# Side-chain replacements in an antibody Fv directed at an archaeal nucleotidyltransferase

A surface that mixes exposed hydrophobic side chains with charged ones poses a double problem: a binder must cover the nonpolar atoms while giving each buried polar group a substitute for the water it loses. The site examined here, on the nucleotidyltransferase of Thermoplasmata archaeon HGW-Thermoplasmata-1, was of this kind. All structures and binding effects described below were computed, and however reasonable they appear, none was measured.

Target sequence: MDTHALIKIKEFKKELEDANVDPDRVVFFGSRTTDNYRDDSDIDLLVVSKKFRGVNVLKRGVMLYKHWNLDYPVDFICLTPEEFNERKNRFSIVSEALVAGVVV

Starting antibody Fv: VH: EVQLLESGGGLVQPGGSLRLSCAASGITSMDRIFFYWVRQAPGKGLEWIGSIIYYLGIVTYYADSAKGRFTISRDNSKNTLYLQMNSLRAEDTAVYYCARFEPRGPTSSWLWGQGTLVTVSS VL: DIQMTQSPSSLSASVGDRVTITCQASESVSRYYLAWYQQKPGKAPKLLIYRASNLQSGVPSRFSGSGSGTDFTLTISSLQPEDFATYYCQQDNSGSDTFLTFGGGTKVEIK

This is the structural model for those sequences.
């Protein structure tokens, strides 16, 4: 577990809250949540927000990336609460992230 | 040292077209960097025209004053941003700045070019 | 669109004076989106303050920013000769259709 990254992700969630991005849920997943990661490994985040309703997928990522001031490569999965609820209960990247990831 | 240099400004008649360029030096890629066009009419304040970023794909944004007339594009192989302006009007007379914002790194940073003058007149 | 109303539009002050410039948004904006710029005649804008209160590298500590919600303030604690310029607030609202909005500017002149 990259505990330094986790601390920074908590700060990022706070910045999103202050920016009215309304992050209902942030899940940290992928290699940096394991013992087997490299210095150049991405931070992988699942972010759920009602603010993504009616927003295309590329623009959702840009909404989050604007606040990303960390010196890590990052990948976002950006879902509405409806999309999240649909996917969390079946075999998907979302359900795998919930099993193996860390809720922030 | 990162620098932005605008070019392509000049005198154009109403209804004409002009393409501005913004060359970014001191960077290896424009990807995941926010680029902006901002203009300033003589004696007036700053007005945002539009934005572009490549993040998993090209995303653009336009002010209402630019929609339908102006197009922002880029050529990453040349580290160059473009503003295509069509159907120009007298009120488009301004100094046009490009700007960038890099969110990653030890500090966030904004960088502005020196500007290029566009004059729309008969 | 979010509008930014900047006050005053101009002011005259003496070297050593404390100068306060305000910017009011038409709807609440996050401190994260709020920046202040200085612009001298014939020059591009220079960033002073980002995220409402963070001082940009190389900017003197006499500049400070504060505020939240709809009301934001730039303060120059002791005006210097090089501070005579026009100042702009900027918001960069990634949560709406409008991404970059500037205040109308405040011209600071020597008295």
């Amino acid at each position: 577990m990259d505990t330094h990254a986790l601390i920074k992700i908590k700060e990022f969630k706070k910045e999103l809250e202050d920016a009215n991005v309304d992050p209902d849920r942030v899940v940290f997943f992928g290699s940096r949540t394991t013992d087997n990661y490299r210095d150049d490994s991405d931070i992988d985040l699942l972010v759920v927000s009602k603010k993504f309703r009616g927003v295309n997928v590329l623009k959702r990522g840009v909404m989050l990336y604007k606040h990303w001031n960390l010196d890590y490569p990052v990948d976002f999965i950006c879902l509405t609460p409806e999309e999240f609820n649909e996917r969390k209960n079946r075999f998907s990247i979302v359900s795998e992230a919930l099993v193996a990831g860390v809720v922030v | 040292e990162v620098q932005l240099l605008e070019s392509g400004g000049g005198l154009v008649q109403p209804g004409g077209s002009l393409r501005l360029s913004c060359a970014a030096s001191g960077i290896t890629s424009m990807d995941r960097i926010f680029f902006y066009w901002v203009r300033q009419a003589p004696g007036k304040g700053l007005e945002w025209i539009g934005s572009i970023i490549y993040y998993l794909g090209i995303v653009t944004y336009y002010a209402d004053s630019a929609k339908g007339r102006f197009t922002i594009s880029r050529d990453n192989s040349k580290n160059t941003l473009y503003l295509q302006m069509n159907s120009l009007r007298a009120e488009d007379t301004a100094v046009y700045y490009c700007a960038r914002f890099e969110p990653r790194g030890p500090t966030s940073s904004w960088l502005w070019g020196q500007g290029t003058l566009v004059t729309v007149s008969s | 669109d979010i509008q930014m109303t900047q006050s005053p539009s101009s002011l005259s002050a003496s070297v050593g004076d404390r100068v306060t410039i305000t910017c009011q948004a038409s709807e609440s904006v996050s401190r994260y989106y709020l920046a202040w710029y200085q612009q001298k005649p014939g020059k591009a804008p220079k960033l002073l303050i980002y995220r409402a209160s963070n001082l940009q590298s190389g900017v003197p500590s006499r500049f400070s920013g504060s505020g939240s919600g709809t009301d934001f303030t730039l303060t120059i604690s002791s005006l210097q000769p090089e501070d005579f310029a026009t100042y702009y607030c900027q918001q960069d609202n990634s949560g709406s259709d409008t991404f970059l909005t500037f205040g109308g500017g405040t011209k600071v002149e020597i008295k």

Residues were numbered sequentially along each chain, without an antibody numbering scheme. Binder residues carry the label VH or VL, and unlabelled residues belong to the target.

In the starting model, VH covered a helical face comprising Leu58, Lys59, Gly61, Val62, Tyr65 and Lys66, and reached Phe76 on a strand. VL met Lys66 and His67, along with Glu15, Asp18 and Ala19 on another helix. A script chose the replacements, and each design was built from and compared with the working design, the best obtained up to that point.

## VH L56F and VL Y33F

The first design combined VH L56F in CDR-H2, where leucine grazed Leu58, with VL Y33F in CDR-L1, where tyrosine lay against Ala19 and His67. Predicted affinity was far lower, and neither replacement was kept. No reliable binding pose emerged, and the loss could not be assigned to either change alone.

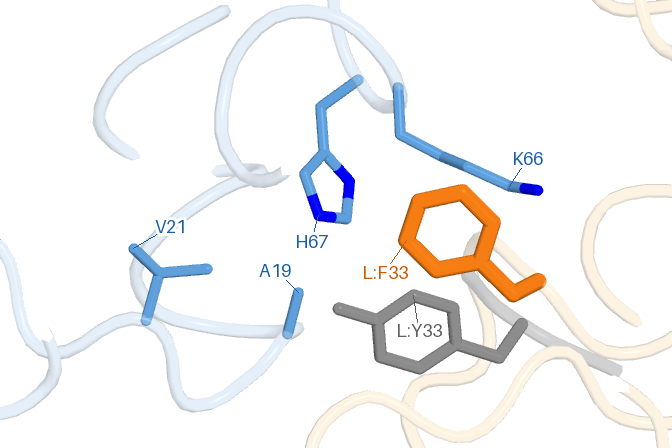
VL Y33F, laid onto the earlier pose, with the old side chain in gray, the new in orange, and target Ala19, Val21, Lys66 and His67 in blue. These views use one predicted model apiece and draw its polar contacts as dashes; the text follows the consensus of the predictions, so the two can differ.

## VH L56M

VH Leu56, in marginal contact with Leu58, was next replaced by methionine. Predicted affinity was essentially unchanged, so leucine stayed. Methionine only brushed Leu58 and Asp75, probably burying too little surface to matter.

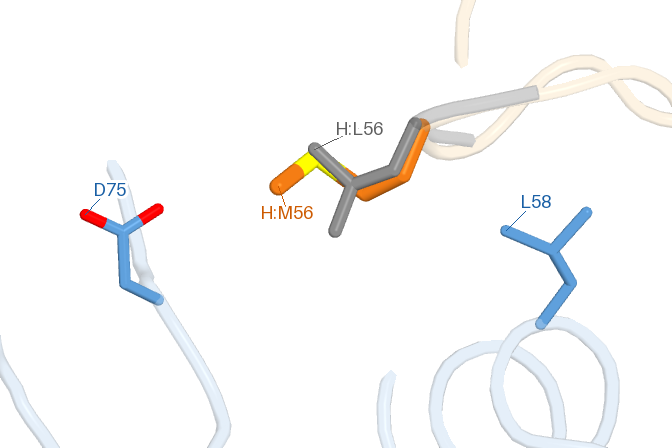
VH L56M beside target Leu58 and Asp75.

## VL D92S

In CDR-L3, VL Asp92 rested against Lys66 and formed a salt bridge with it. Its replacement by serine was expected to reduce affinity greatly and was rejected. The complex could no longer be modelled with confidence, which suggested that a short, neutral hydroxyl could not stand in for the carboxylate beside this lysine.

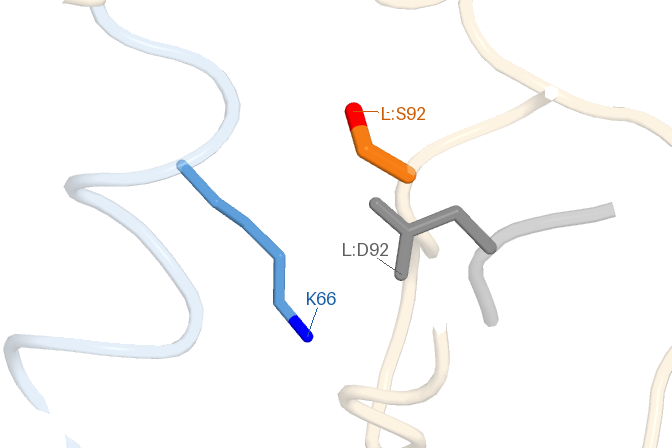
VL D92S beside target Lys66.

## VH F34N

Asparagine replaced VH Phe34 of CDR-H1, whose ring lay across Val62, Tyr65 and Lys66. The design had much lower predicted affinity and was discarded. It yielded no dependable pose, most likely because a small polar amide could not cover the nonpolar face of the helix as the ring had.

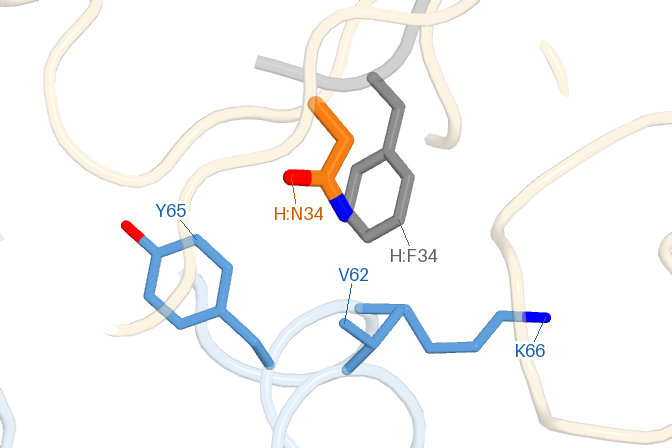
VH F34N with target Val62, Tyr65 and Lys66.

## VL Y32V

VL Tyr32 in CDR-L1, which contacted Glu15 and His67, was changed to valine. Little difference in affinity was predicted, and the working design stood. Valine kept the contact with Glu15 but not with His67, implying that the latter contributed little from this position.

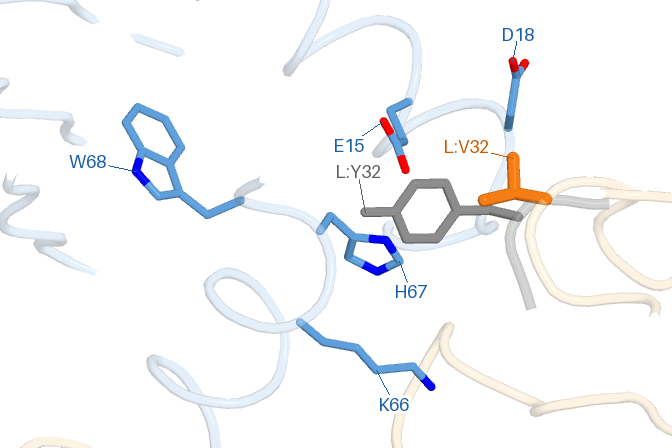
VL Y32V near target Glu15, Asp18 and His67.

## VL Y33T

Threonine was introduced in place of VL Tyr33, the neighbour of Ala19 and His67. This replacement was expected to enhance affinity, and it entered the working design.

Threonine itself made only a glancing contact with Lys66, but hydrogen bonds appeared elsewhere: from VL Glu27 to Asn20, from VL Ser28 to the backbone of Asp18, and from VL Ser94 to the backbone of Met63. Removing the bulky ring may have let the VL loops settle more favorably against the target.

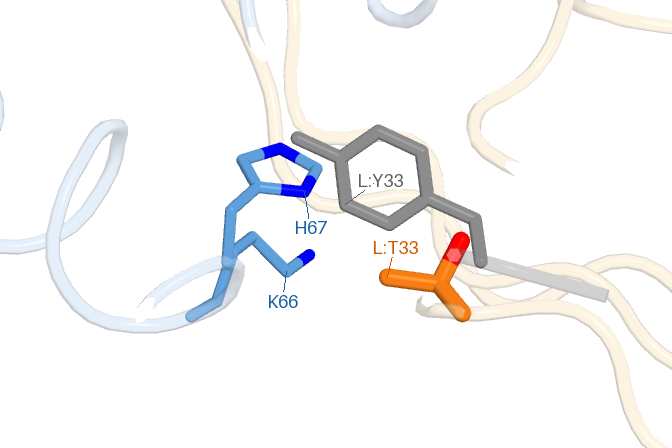
VL Y33T near target Lys66 and His67, with the old binder laid onto the new pose.

## VH P103L

VH Pro103 in CDR-H3, then lying against Tyr65 and Lys66, was replaced by leucine. Predicted affinity was lower, and proline was retained.

Leucine touched Lys66 but left Tyr65. The salt bridge from VH Arg104 to Asp71 disappeared, as did the hydrogen bonds from VL Glu27 and VL Ser28. New contacts, including a salt bridge from VL Arg51 to Glu15, apparently did not compensate. The compact, rigid proline probably helped to seat the loop.

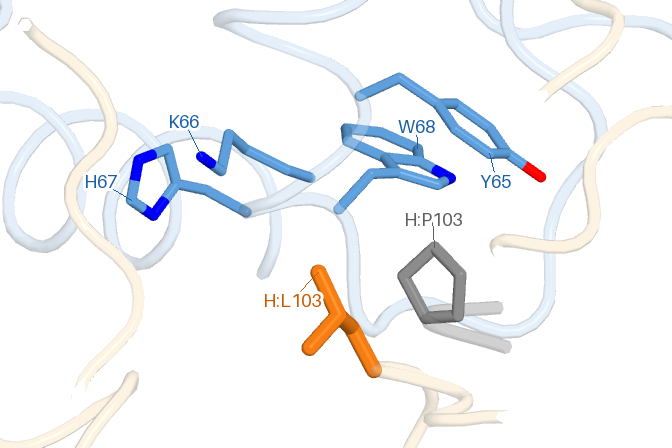
VH P103L with target Tyr65, Lys66, His67 and Trp68.

## VH Y55F and VL S96P

Two replacements were made together: VH Y55F in CDR-H2, where tyrosine contacted Gly61, Val62, Tyr65 and Phe76, and VL S96P in CDR-L3, where serine scarcely reached Met63. The pair gave higher predicted affinity, and both were carried forward.

Phenylalanine stayed against Gly61, Tyr65 and Phe76, while proline settled onto Val55 and Met63. VL Ser94 lost its contacts with Met63 and Lys66. Each replacement removed a hydroxyl from largely nonpolar surroundings, which may have made burial less costly, but their separate contributions were not resolved.

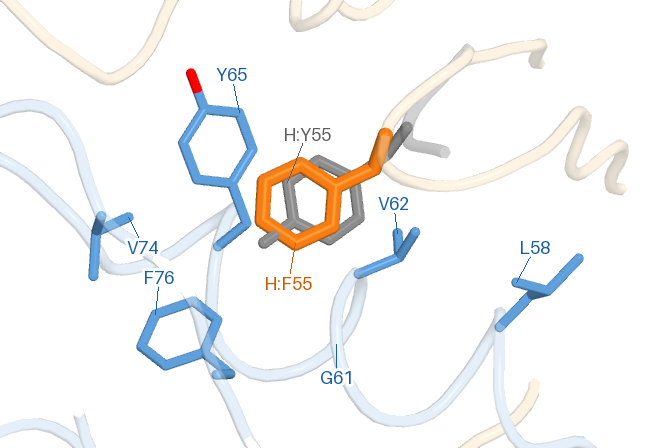
VH Y55F among target Gly61, Val62, Tyr65 and Phe76.

## VH G57I

Isoleucine replaced VH Gly57, a CDR-H2 residue at the fringe of Leu58. With predicted affinity about the same, the change was not adopted. The new side chain lay against Leu58 and Lys59, but VH Val59 lost Leu58 and VH Tyr61 lost Lys59, so packing seemed merely to have been redistributed.

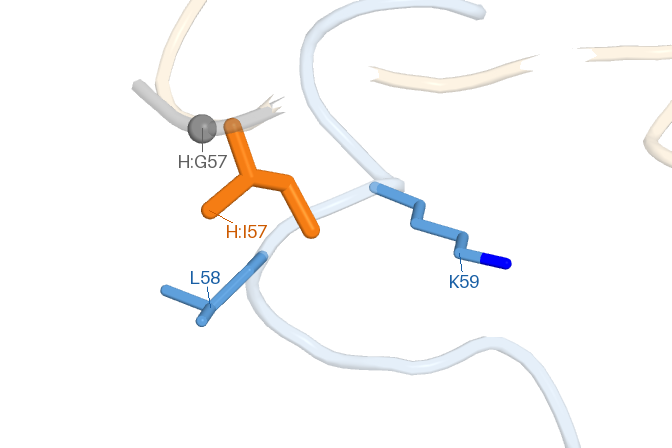
VH G57I beside target Leu58 and Lys59.

## VL Y32K

VL Tyr32, by now touching Glu15, His67 and Asn69, was replaced by lysine. No appreciable effect on affinity was expected, and tyrosine remained. Lysine formed a salt bridge with Glu15 and a hydrogen bond to the His67 backbone, while VL Pro96 lost contact with Met63. The polar gains may have been offset by desolvation and lost packing.

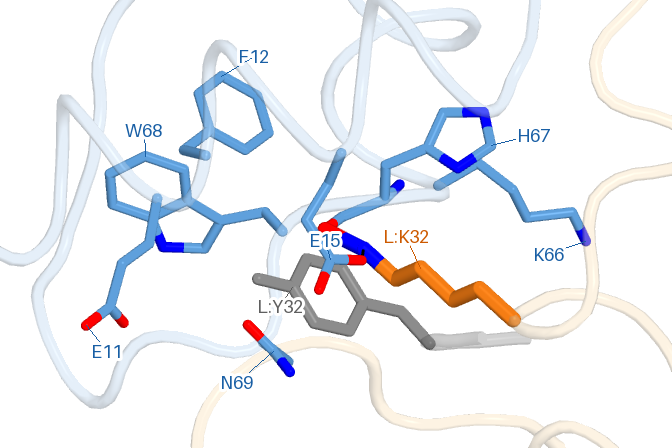
VL Y32K near target Glu15, His67 and Asn69.

## VH T60Y

VH Thr60 in CDR-H2 had only a faint contact with Lys59. Placing tyrosine there was expected to reduce affinity, and the design was set aside. Tyrosine touched Lys59 just as lightly, so the contacts did not explain the loss.

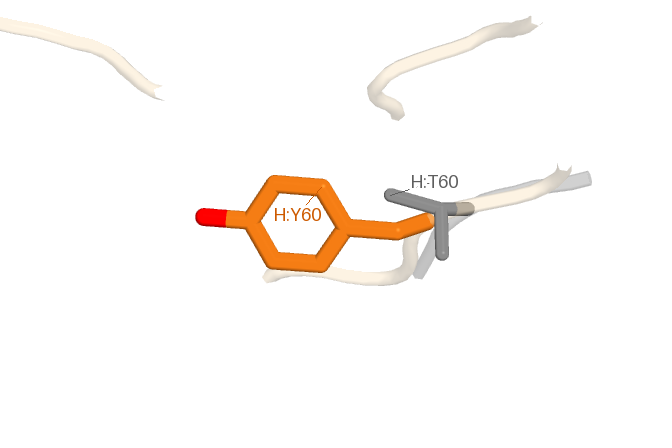
VH T60Y, with no target residue close enough to be drawn.

## VL S28A

Alanine replaced VL Ser28 of CDR-L1, which was hydrogen-bonded to the backbone of Asp18. Predicted affinity held roughly steady, and serine was kept. Alanine had no persistent contact with the target, suggesting that the original bond was worth little more than a bond to water.

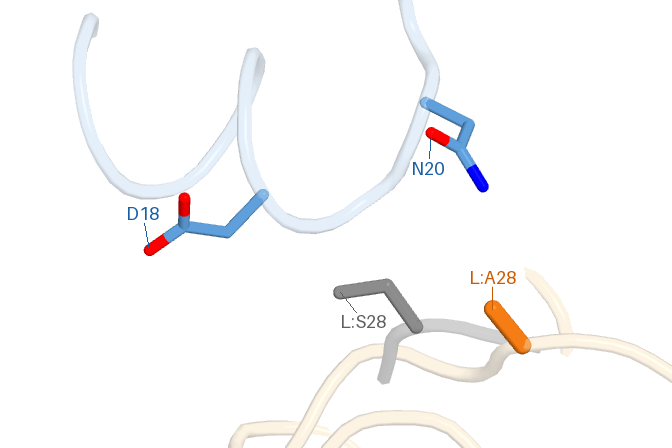
VL S28A beside target Asp18 and Asn20.

## VH P103W

VH Pro103, which rested on Tyr65 in the working design, was changed to tryptophan. Predicted affinity was far lower, and proline again stayed.

Tryptophan nevertheless contacted Tyr65, Trp68 and Asn69 and hydrogen-bonded to the backbones of Tyr65 and Trp68. At Glu15, a salt bridge from VL Arg51 appeared and a hydrogen bond from VL Ser30 was lost. As with leucine, added bulk or the loss of proline's backbone constraint probably cost more than the new contacts returned.

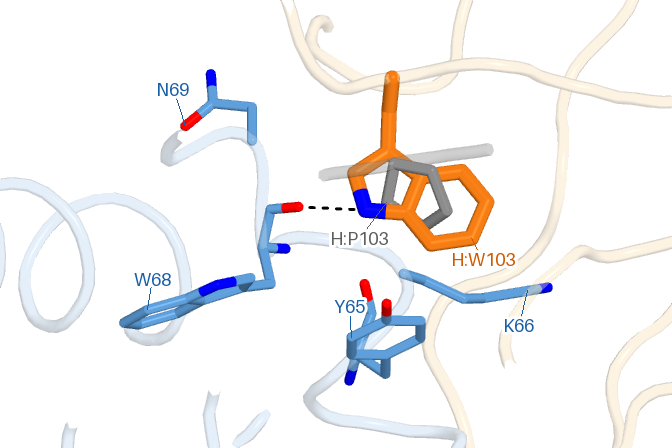
VH P103W with target Tyr65, Lys66, Trp68 and Asn69.

## VL R31T

VL Arg31 in CDR-L1, which only skimmed Glu15, was replaced by threonine. The design was comparable in predicted affinity and was not taken forward. Threonine was equally peripheral, although VL Thr33 gained contact with Lys66 and VL Ser94 regained its bond to the Met63 backbone. The arginine's charge thus appeared dispensable.

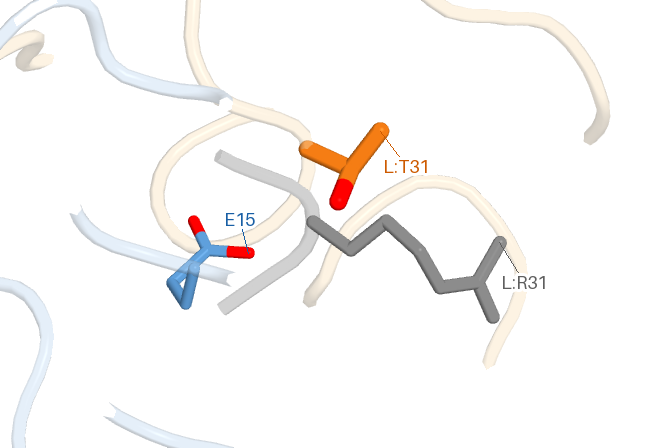
VL R31T beside target Glu15.

## VL T98N

In CDR-L3, asparagine replaced VL Thr98, which lay just within reach of Lys66. Predicted affinity was higher, and this became the working design.

Asparagine hydrogen-bonded to Lys66, its amide plausibly extending to where the shorter threonine could not. VL Thr33 also closed against that lysine, while in CDR-H3 VH Gly105 formed a backbone-to-backbone hydrogen bond with Leu70 and VH Pro106 met Asp71. The benefit may therefore have been spread across both chains.

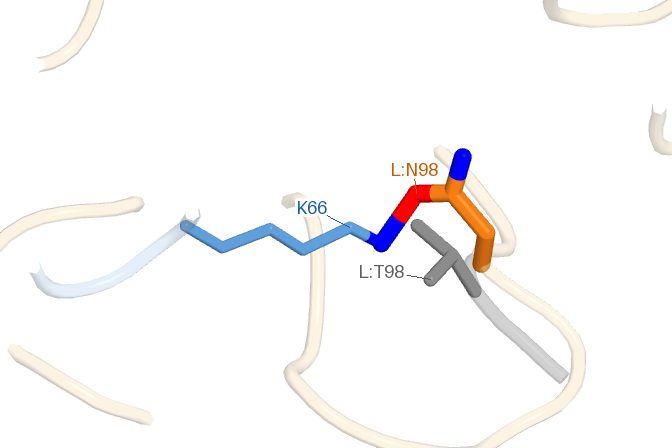
VL T98N beside target Lys66.

## VH G105N

VH Gly105, with its main-chain bond to Leu70, was changed to asparagine. Affinity was predicted to remain similar, and glycine was retained. Asparagine made no lasting target contact, and the contacts of VH Phe55 with Val62 and VL Thr33 with Lys66 lapsed. None of these interactions seemed essential.

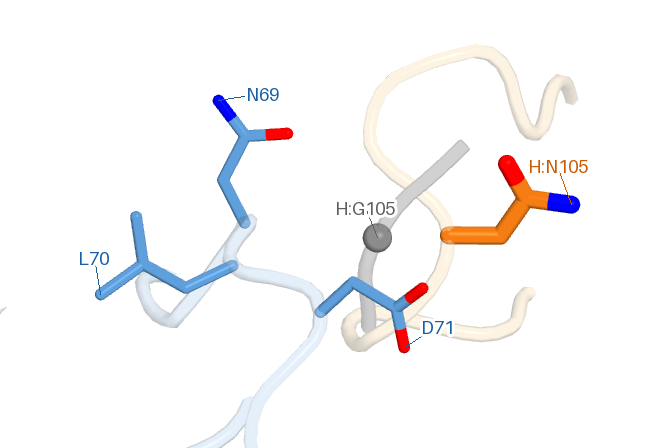
VH G105N near target Asn69, Leu70 and Asp71.

## VL R51N

VL Arg51 of CDR-L2, which at this stage lay against Asn69, was replaced by asparagine. The change was expected to reduce affinity and was not kept.

The shorter side chain hardly reached Asn69. VH Gly105 lost Leu70, VH Pro106 lost Asp71, and VL Ser30 lost its hydrogen bond to His67, although VL Ser28 and VL Asn93 gained bonds to Asn20 and Ala19, respectively. Arginine's reach may have helped to orient the Fv against the target loop bearing Asn69.

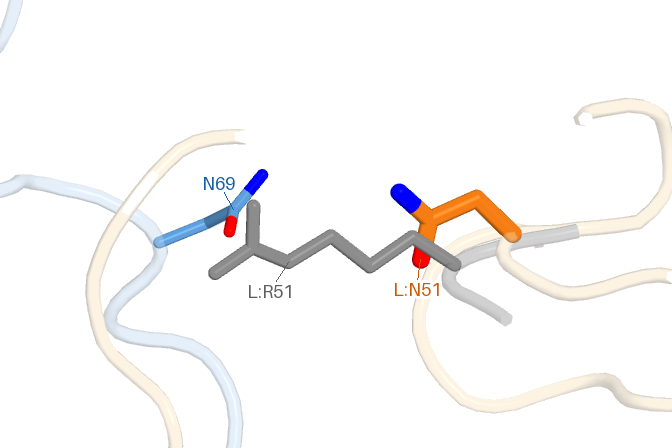
VL R51N beside target Asn69.

## The resulting design and the preferences of the site

The best design overall carried VH Y55F with VL Y33T, S96P and T98N. Its predicted affinity was far higher than that of the starting Fv, and its interface was modelled with confidence.

Final sequence: VH: EVQLLESGGGLVQPGGSLRLSCAASGITSMDRIFFYWVRQAPGKGLEWIGSIIYFLGIVTYYADSAKGRFTISRDNSKNTLYLQMNSLRAEDTAVYYCARFEPRGPTSSWLWGQGTLVTVSS VL: DIQMTQSPSSLSASVGDRVTITCQASESVSRYTLAWYQQKPGKAPKLLIYRASNLQSGVPSRFSGSGSGTDFTLTISSLQPEDFATYYCQQDNSGPDNFLTFGGGTKVEIK

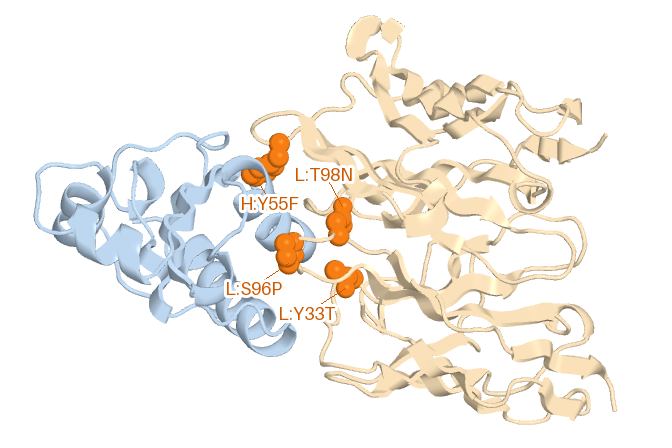
The whole final complex, with the target in pale blue, the binder in pale orange and the side chains that differ from the start as orange spheres.

The predictions favored nonpolar cover for the patch formed by Gly61, Val62, Tyr65 and Phe76. Aromatic rings at VH Phe34 and VH Phe55 supplied it, supported by VH Ile53 and VH Val59. Beside this patch, they favored polar partners for Lys66: a carboxylate at VL Asp92, an amide at VL Asn98 and the backbone of VL Asn93. At the edge of the final model, VH Arg32 and VH Arg104 paired with Asp75 and Asp71, respectively, though neither arginine was varied.

Fit appeared to matter alongside chemistry. The models preferred compact residues at VH Pro103 and VL Thr33 and a long side chain at VL Arg51. VL Pro96, resting on Val55, was favored jointly with VH Phe55. By contrast, the single replacements at VH positions 56, 57 and 105 and VL positions 28, 31 and 32 made little predicted difference, even when they added or removed a polar bond.

The predictions argued against removing the charge opposite Lys66, putting a small polar residue in place of VH Phe34, shortening VL Arg51, or adding bulk at VH Pro103 or VH Thr60. Overall, they favored a binder that covered the nonpolar helix face and satisfied Lys66, with neighbouring side chains compact enough to let its loops settle.